The target is human UPF0696 protein C11orf68.

Target sequence: EDGFTAEHLAAEAMAADMDPWLVFDARTTPATELDAWLAKYPPSQVTRYGDPGSPNSEPVGWIAVYGQGYSPNSGDVQGLQAAWEALQTSGRPITPGTLRQLAITHHVLSGKWLMHLAPGFKLDHAWAGIARAVVEGQLQVAKVSPRAKEGGRQVICVYTDDFTDRLGVLEADSAIRAAGIKCLLTYKPDVYTYLGIYRANRWHLCPTLYESRFQLGGSARGSRVLDRANNVELT

Starting minibinder sequence: SETIEVTVTEETSPEEVAEEIVKALEEGAEKVRLTAYGREAIERALEAIIIVAKRLGYRITVTIELRDGKTIYTISLEKE

Folding the sequences together gives this model.
């Protein structure tokens, strides 16, 4: 019934965040070790709960790569959440502009490009390309979900530090395409995740700000990007 | 009463499914039933349902069932 609400989805995401992560941290690990690490932990073989035969014996919530320039700063998430609770009881309207202002005020500005791929060579190859782009400095940080017990699609998240910086978001899209990725990408600010606001929410907010579709020829960036908030195509 | 069946997968465009649902409802379907398996497919099905609700301005009832490892959504129309 209501077990597949936004609260249920938020709880599953939180559990993955709290389990151990497999991390290649370029800030402390030489770039020359990346290929060996990728070969040891392909995301199609790393299992969520450490299945027999997998490279991990412990649960893994996420597989991640941090670039040399990555400076973790989630912002004031607790203050954001408190302000959100107060806003809901204030009687003031809740709009996309409200969420944007809350994110700016509390400096919770990160967001991510998302792609969904089935386990296998395409996923592992896409992840390897993204990981190299992060270590080489074209992207800041990325993560990929481990293989689920039921064998569904996995997600690669490619982060940017400021969803209000349209050019920065578009540059990340271009770097993803340069890594040879052709699938649909969607961009979601982290503010929606921290507040438990998914697509099915009572305020009719749209957490997806941009969609990127691969485009052969004619385009310098190699993709068509739709700004869903303003219904404007960016090419 | 006519029910239209739509299968949602991880490769499904929510916007394309939403267009199929809107067309079916405008052509006289009373209910649309979406079948989804796995977290990503469920999220896409939910996204499609919200798009339909925004376009039609109808009250939409969603019923969730789990059957044989699949999650099934049924959309019913009611005008306000």
């Amino acid at each position: 019934e209501d077990g597949f609400t936004a609260e249920h989805l938020a709880a599953e995401a939180m559990a993955a965040d709290m389990d151990p992560w497999l991390v290649f941290d370029a800030r402390t690990t030489p770039a020359t070790e990346l290929d060996a690490w990728l070969a040891k932990y392909p995301p199609s073989q790393v299992t969520r709960y450490g299945d027999p035969g997998s490279p991990n014996s412990e649960p893994v919530g996420w597989i991640a790569v941090y670039g040399q320039g990555y400076s973790p700063n989630s912002g004031d998430v607790q203050g954001l959440q408190a302000a959100w609770e107060a806003l809901q009881t204030s009687g003031r309207p809740i709009t996309p502009g409200t969420l944007r202002q809350l994110a700016i005020t509390h400096h919770v500005l990160s967001g991510k490009w998302l792609m969904h791929l089935a386990p296998g060579f395409k996923l592992d190859h896409a992840w390897a390309g993204i990981a190299r782009a992060v270590v080489e400095g074209q992207l800041q940080v990325a993560k990929v979900s481990p293989r689920a017990k039921e064998g569904g699609r996995q997600v690669i998240c490619v982060y940017t530090d400021d969803f209000t910086d349209r050019l920065g978001v578009l540059e990340a899209d271009s770097a993803i395409r340069a890594a040879g990725i052709k699938c649909l990408l969607t961009y979601k600010p982290d503010v929606y995740t921290y507040l438990g606001i998914y697509r099915a929410n009572r305020w009719h907010l749209c957490p997806t700000l941009y969609e990127s579709r691969f485009q052969l020829g004619g385009s310098a960036r190699g993709s068509r990007v739709l700004d869903r908030a303003n219904n404007v195509e960016l090419t | 009463s006519e029910t239209i069946e739509v299968t949602v997968t991880e490769e499904t465009s929510p916007e394309e499914v939403a267009e199929e649902i809107v067309k079916a409802l405008e052509e006289g379907a009373e209910k649309v039933r979406l079948t989804a398996y796995g977290r990503e497919a469920i999220e896409r099905a939910l996204e499609a349902i919200i798009i339909v609700a925004k376009r039609l301005g109808y009250r939409i009832t969603v019923t969730i069932e789990l059957r044989d490892g699949k999650t099934i959504y049924t959309i019913s129309l009611e005008k306000e």

All structures here are computer-generated, and every effect on binding is predicted from them rather than measured.

## Design 1

The starting binder has no reliable placement on the target, so its residues have no known partners. How should a variant with E to D at position 11, in a loop, and T to V at position 71, in strand 4, rank against it?

Level with it: predicted binding is just as poor. Neither new residue has a dependable contact, and the start remains the baseline.

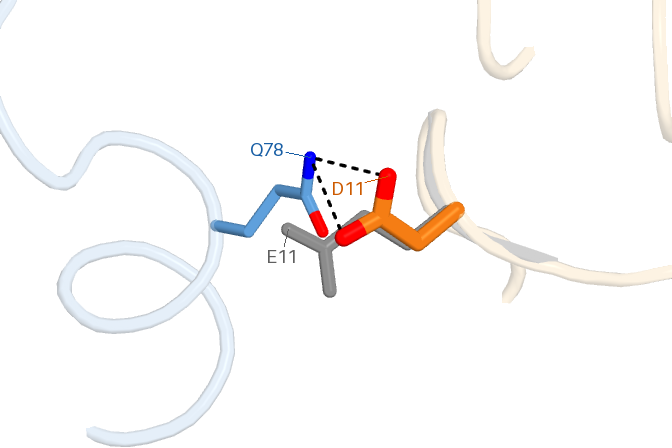
E to D at position 11 with target Q78, the old binder overlaid on the new pose; the old side chain is gray, the new one orange and the target blue. The close-ups each come from a single predicted structure, whose polar contacts are dashed; the discussion ignores those that don't recur across predictions.

## Design 2

The substitutions are I to F at position 50, in helix 2, with L to K at position 66 and R to E at position 67, in strand 3. None of the old residues has an established partner. Is binding unchanged?

No, predicted binding rises sharply, and all three enter the baseline. Binder F50 rests against target R166, D227, N230 and V232, while K66 and E67 make no lasting contact. The broad ring may help seat the helix, though this design alone cannot separate the substitutions.

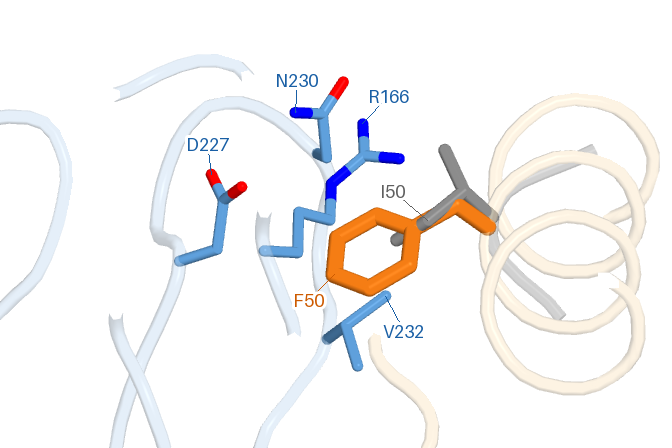
I to F at position 50 with target R166, D227, N230 and V232, the old binder overlaid on the new pose.

## Design 3

Binder L46, in helix 2, lies against target R166 and L167. T61, in strand 3, grazes target E233 and T235, and E2, in strand 1, has no regular partner. Is the effect on affinity of E to K at position 2, L to W at position 46 and T to V at position 61 positive, negative or null?

About null in the prediction, so the baseline stays. W46 meets target R166 and L234, V61 meets target E233, and binder E43 forms a salt bridge with target R100. However, binder R39 and I42 leave target L167, and R39 loses its salt bridge to target E171. Gains and losses may cancel.

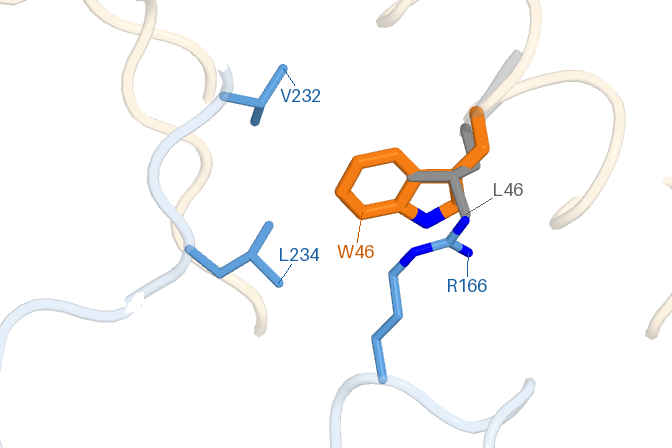
L to W at position 46 with target R166, V232 and L234, the old binder overlaid on the new pose.

## Design 4

Binder L46 touches target R166 and L167, while T63, in strand 3, only brushes target T235. Are L to W at position 46 and T to V at position 63 likely to reinforce the interaction?

No, they are predicted to undermine it, and both are dropped. W46 again reaches target R166 and L234, and binder R39 and I42 lose the same contacts. V63 still only brushes T235, and the bridge to target R100 does not appear, so there may be less to offset the losses.

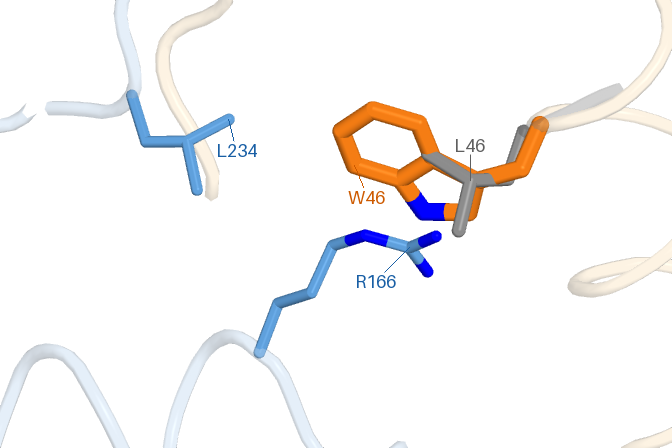
L to W at position 46 with target R166 and L234, the old binder overlaid on the new pose.

## Design 5

Binder F50 sits against target R166, D227, N230 and V232. Where should F to I at position 50, on its own, rank against the baseline?

Far below it in predicted binding, so F50 stays. Of those partners, I50 keeps only N230, and binder R39 and E43 lose their hold on target L167. This isolates the phenylalanine as important in this baseline, probably because its ring spans a surface that the smaller, branched isoleucine cannot.

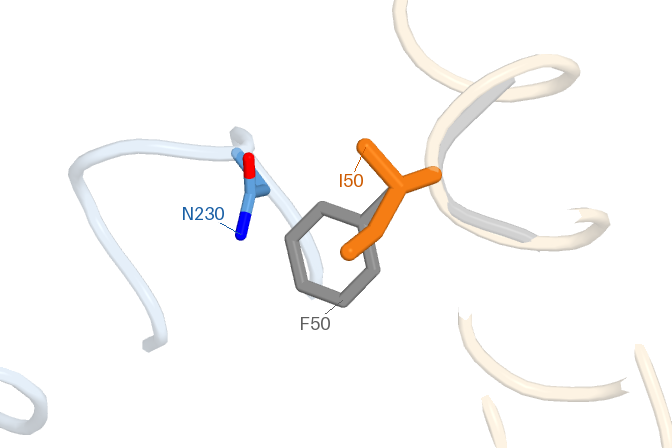
F to I at position 50 with target N230, the old binder overlaid on the new pose.

## Design 6

This design combines E to K at position 26, in helix 1, F to I at position 50, T to V at position 61 and K to R at position 66. Binder E26 and K66 have no stable partners, F50 has those just described, and T61 skims target E233 and T235. Does binding stay the same?

No, predicted binding falls steeply, and the baseline holds. The binder can no longer be placed reliably, so there are no new contacts to interpret. Given design 5, losing the ring is a plausible cause.

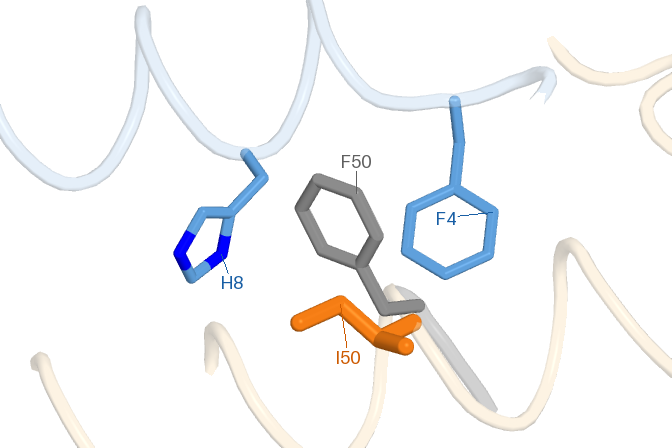
F to I at position 50 with target F4 and H8, the old binder overlaid on the new pose.

## Design 7

Binder L46 contacts target R166 and L167, T61 and T63 lightly touch the target's last strand, and T71 has no steady partner. What is the effect on affinity of L to W at position 46, T to V at positions 61 and 63, and T to M at position 71?

The predicted effect is positive, and all four join the baseline. W46 lies against target R166 and L234, V61 against E233, V63 against T235 and M71 against L167. Binder E43 also bridges to target R100. Methionine may cover the nonpolar L167 surface that binder R39 and I42 vacate, but the gain belongs to the combination.

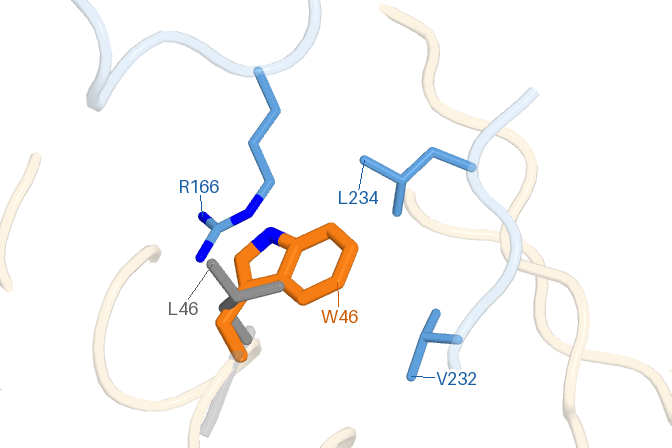
L to W at position 46 with target R166, V232 and L234, the old binder overlaid on the new pose.

## Design 8

Binder F50 now touches target N230 and V232, loop residue Y58 grazes target N231, and E2 remains unengaged. Are E to K at position 2, F to I at position 50 and Y to H at position 58 likely to strengthen the interaction?

No, it is predicted to stay much as it is, and none is kept. I50 touches target N230, H58 still grazes N231, and K2 finds no partner. Binder V61 and M71 lose contacts, but E43 gains target I104, T164 and a salt bridge with R166. The ring at 50 may matter less now that W46 lies against R166.

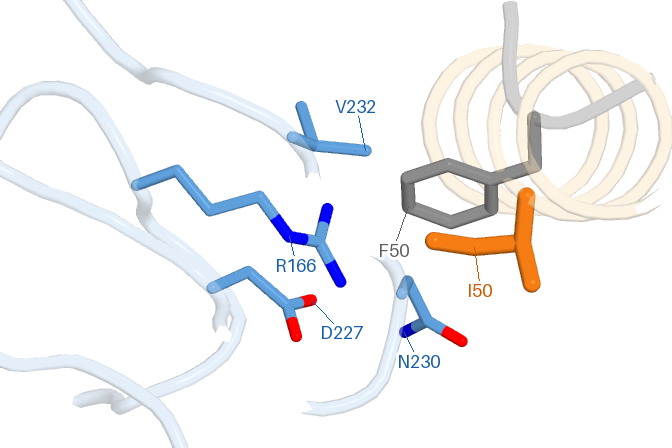
F to I at position 50 with target R166, D227, N230 and V232.

## Design 9

Binder E26 has no lasting contact, and F50 leans on target N230 and V232. How should E to K at position 26 with F to I at position 50 rank?

About level in predicted binding, leaving the baseline in place. K26 stays unengaged and I50 keeps target N230. New salt bridges, from binder E43 to target R166 and binder E47 to target R100, may make up for the lost packing.

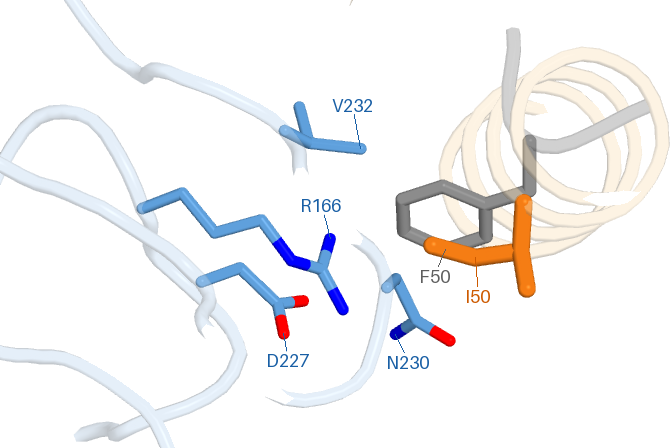
F to I at position 50, shown with target R166, D227, N230 and V232.

## Design 10

Binder I42, in helix 2, now lacks a steady partner, F50 touches target N230 and V232, and K66 lies along target L167. Do I to M at position 42, F to I at position 50 and K to R at position 66 leave binding unchanged?

Yes, predicted binding is about the same, and the baseline stands. M42 makes no lasting contact and I50 retains target N230. R66 keeps target L167 and adds a salt bridge to D165, perhaps balancing the packing lost at binder positions 50 and 71.

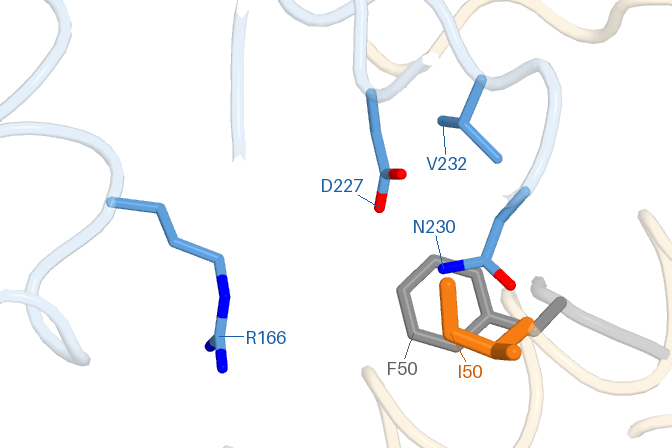
F to I at position 50, drawn with target R166, D227, N230 and V232.

## Design 11

Binder V63 rests on target T235. Is the effect of V to L at position 63 on affinity positive, negative or null?

Essentially null, by prediction, so V63 stays. Leucine touches the same T235, suggesting that its extra length finds nothing more to grip.

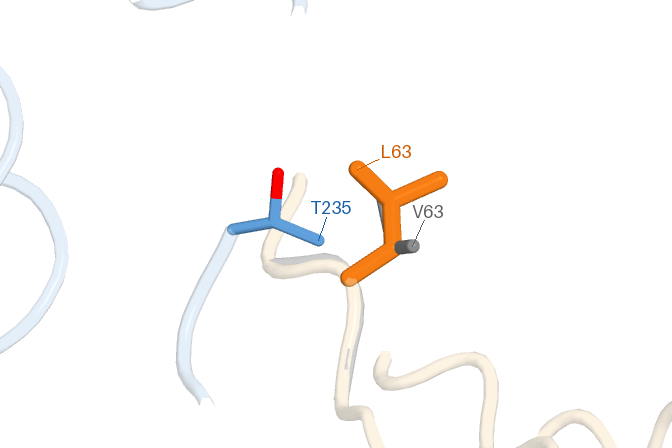
V to L at position 63 with target T235.

## Design 12

Binder E2 and E26 are unengaged, F50 touches target N230 and V232, Y58 skims N231, and K66 meets L167. Is the interaction likely to be reinforced by E to K at positions 2 and 26, F to I at position 50, Y to H at position 58 and K to R at position 66?

Yes, though the predicted gain is slight, and all five enter the baseline. R66 bridges to target D165 while keeping L167, I50 touches N230, H58 skims N231, and the new lysines have no steady partners. Binder E43 gains target T164 and R166, and binder I60 adds a backbone hydrogen bond to target N231, while V61 and M71 lose their packing. The polar gains may tip the balance, but each substitution has also appeared in a level design, so none earns the credit alone.

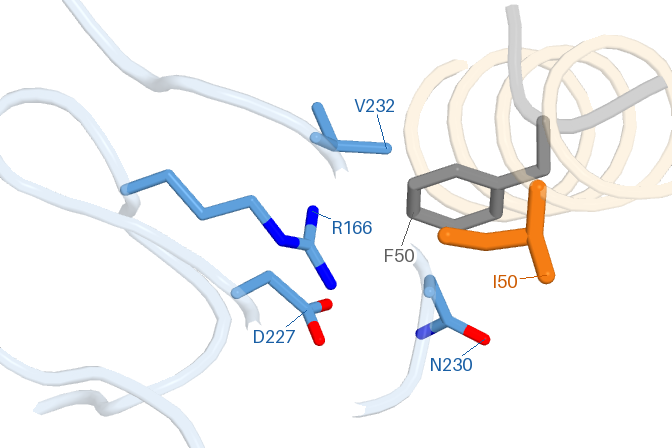
F to I at position 50 alongside target R166, D227, N230 and V232.

## Design 13

Binder E43, in helix 2, bridges to target R100 and R166 and touches I104 and T164. W46 lies against target R166 and L234. I60, in strand 3, touches target V232 and shares backbone hydrogen bonds with N231 and E233. How should E to Y at position 43, W to Y at position 46 and I to H at position 60 rank together?

Far below the baseline in predicted binding, and all are discarded. Y43 touches target R100 but cannot form salt bridges. Y46 keeps the tryptophan's partners and adds a hydrogen bond to target D227, while H60 retains only the backbone bond to target E233. Losing the negative charge and loosening the strand pairing are plausible causes, though neither is tested alone.

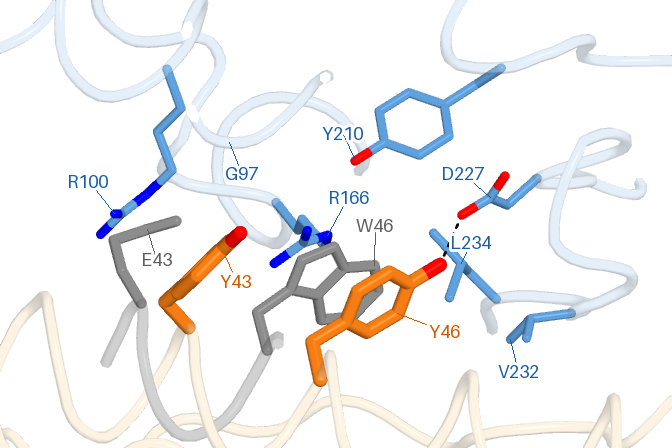
W to Y at position 46 and E to Y at position 43, with target residues including R100, R166, D227 and L234.

## Design 14

Binder I50 touches target N230. Does I to F at position 50 leave binding unchanged?

Yes, predicted binding hardly moves, so I50 stays. F50 adds target V232, and binder V61 and M71 regain their packing, but binder R39 loses target D162 and T164, and E43 also leaves T164. The ring that matters so much earlier seems here only to trade contacts.

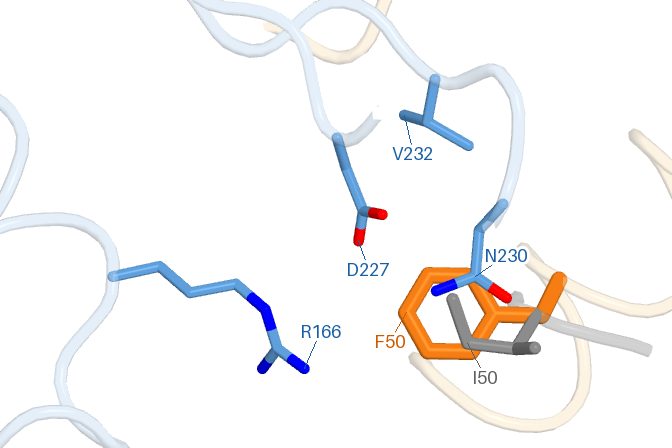
I to F at position 50 with target R166, D227, N230 and V232.

## What the predictions favor

Design 12 is the best overall, with a confidently modelled interface and far better predicted binding than the start.

Final sequence: SKTIEVTVTEETSPEEVAEEIVKALKEGAEKVRLTAYGREAIERAWEAIIIVAKRLGHRIVVVIEREDGKMIYTISLEKE

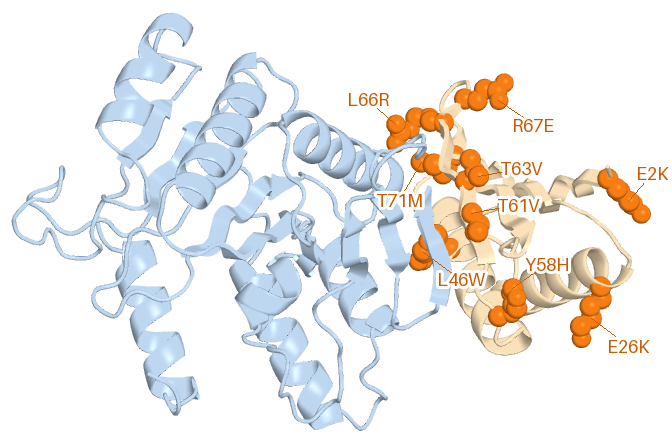
The final complex, with the target pale blue, the binder pale orange and side chains that differ from the start as orange spheres.

The predictions favor a binder strand that pairs with the target's last strand. Binder I60, V62 and I64 make backbone hydrogen bonds along target N231, E233 and T235, and their nonpolar side chains cover target V232, L234, L167 and L170. Nearby, a long, positive side chain such as binder R66 suits target D165 and L167.

On helix 2, they favor an acid at position 43 between target R100 and R166, and an arginine at 39 reaching target D162. They also favor a large aromatic residue against target R166, supplied by binder F50 or W46. Isoleucine at 50 is tolerated in designs carrying W46, V61, V63 and M71 together.

The predictions argue against removing F50 without that support, and against the combination of Y43, Y46 and H60. Extra bulk at binder position 63 brings no predicted benefit.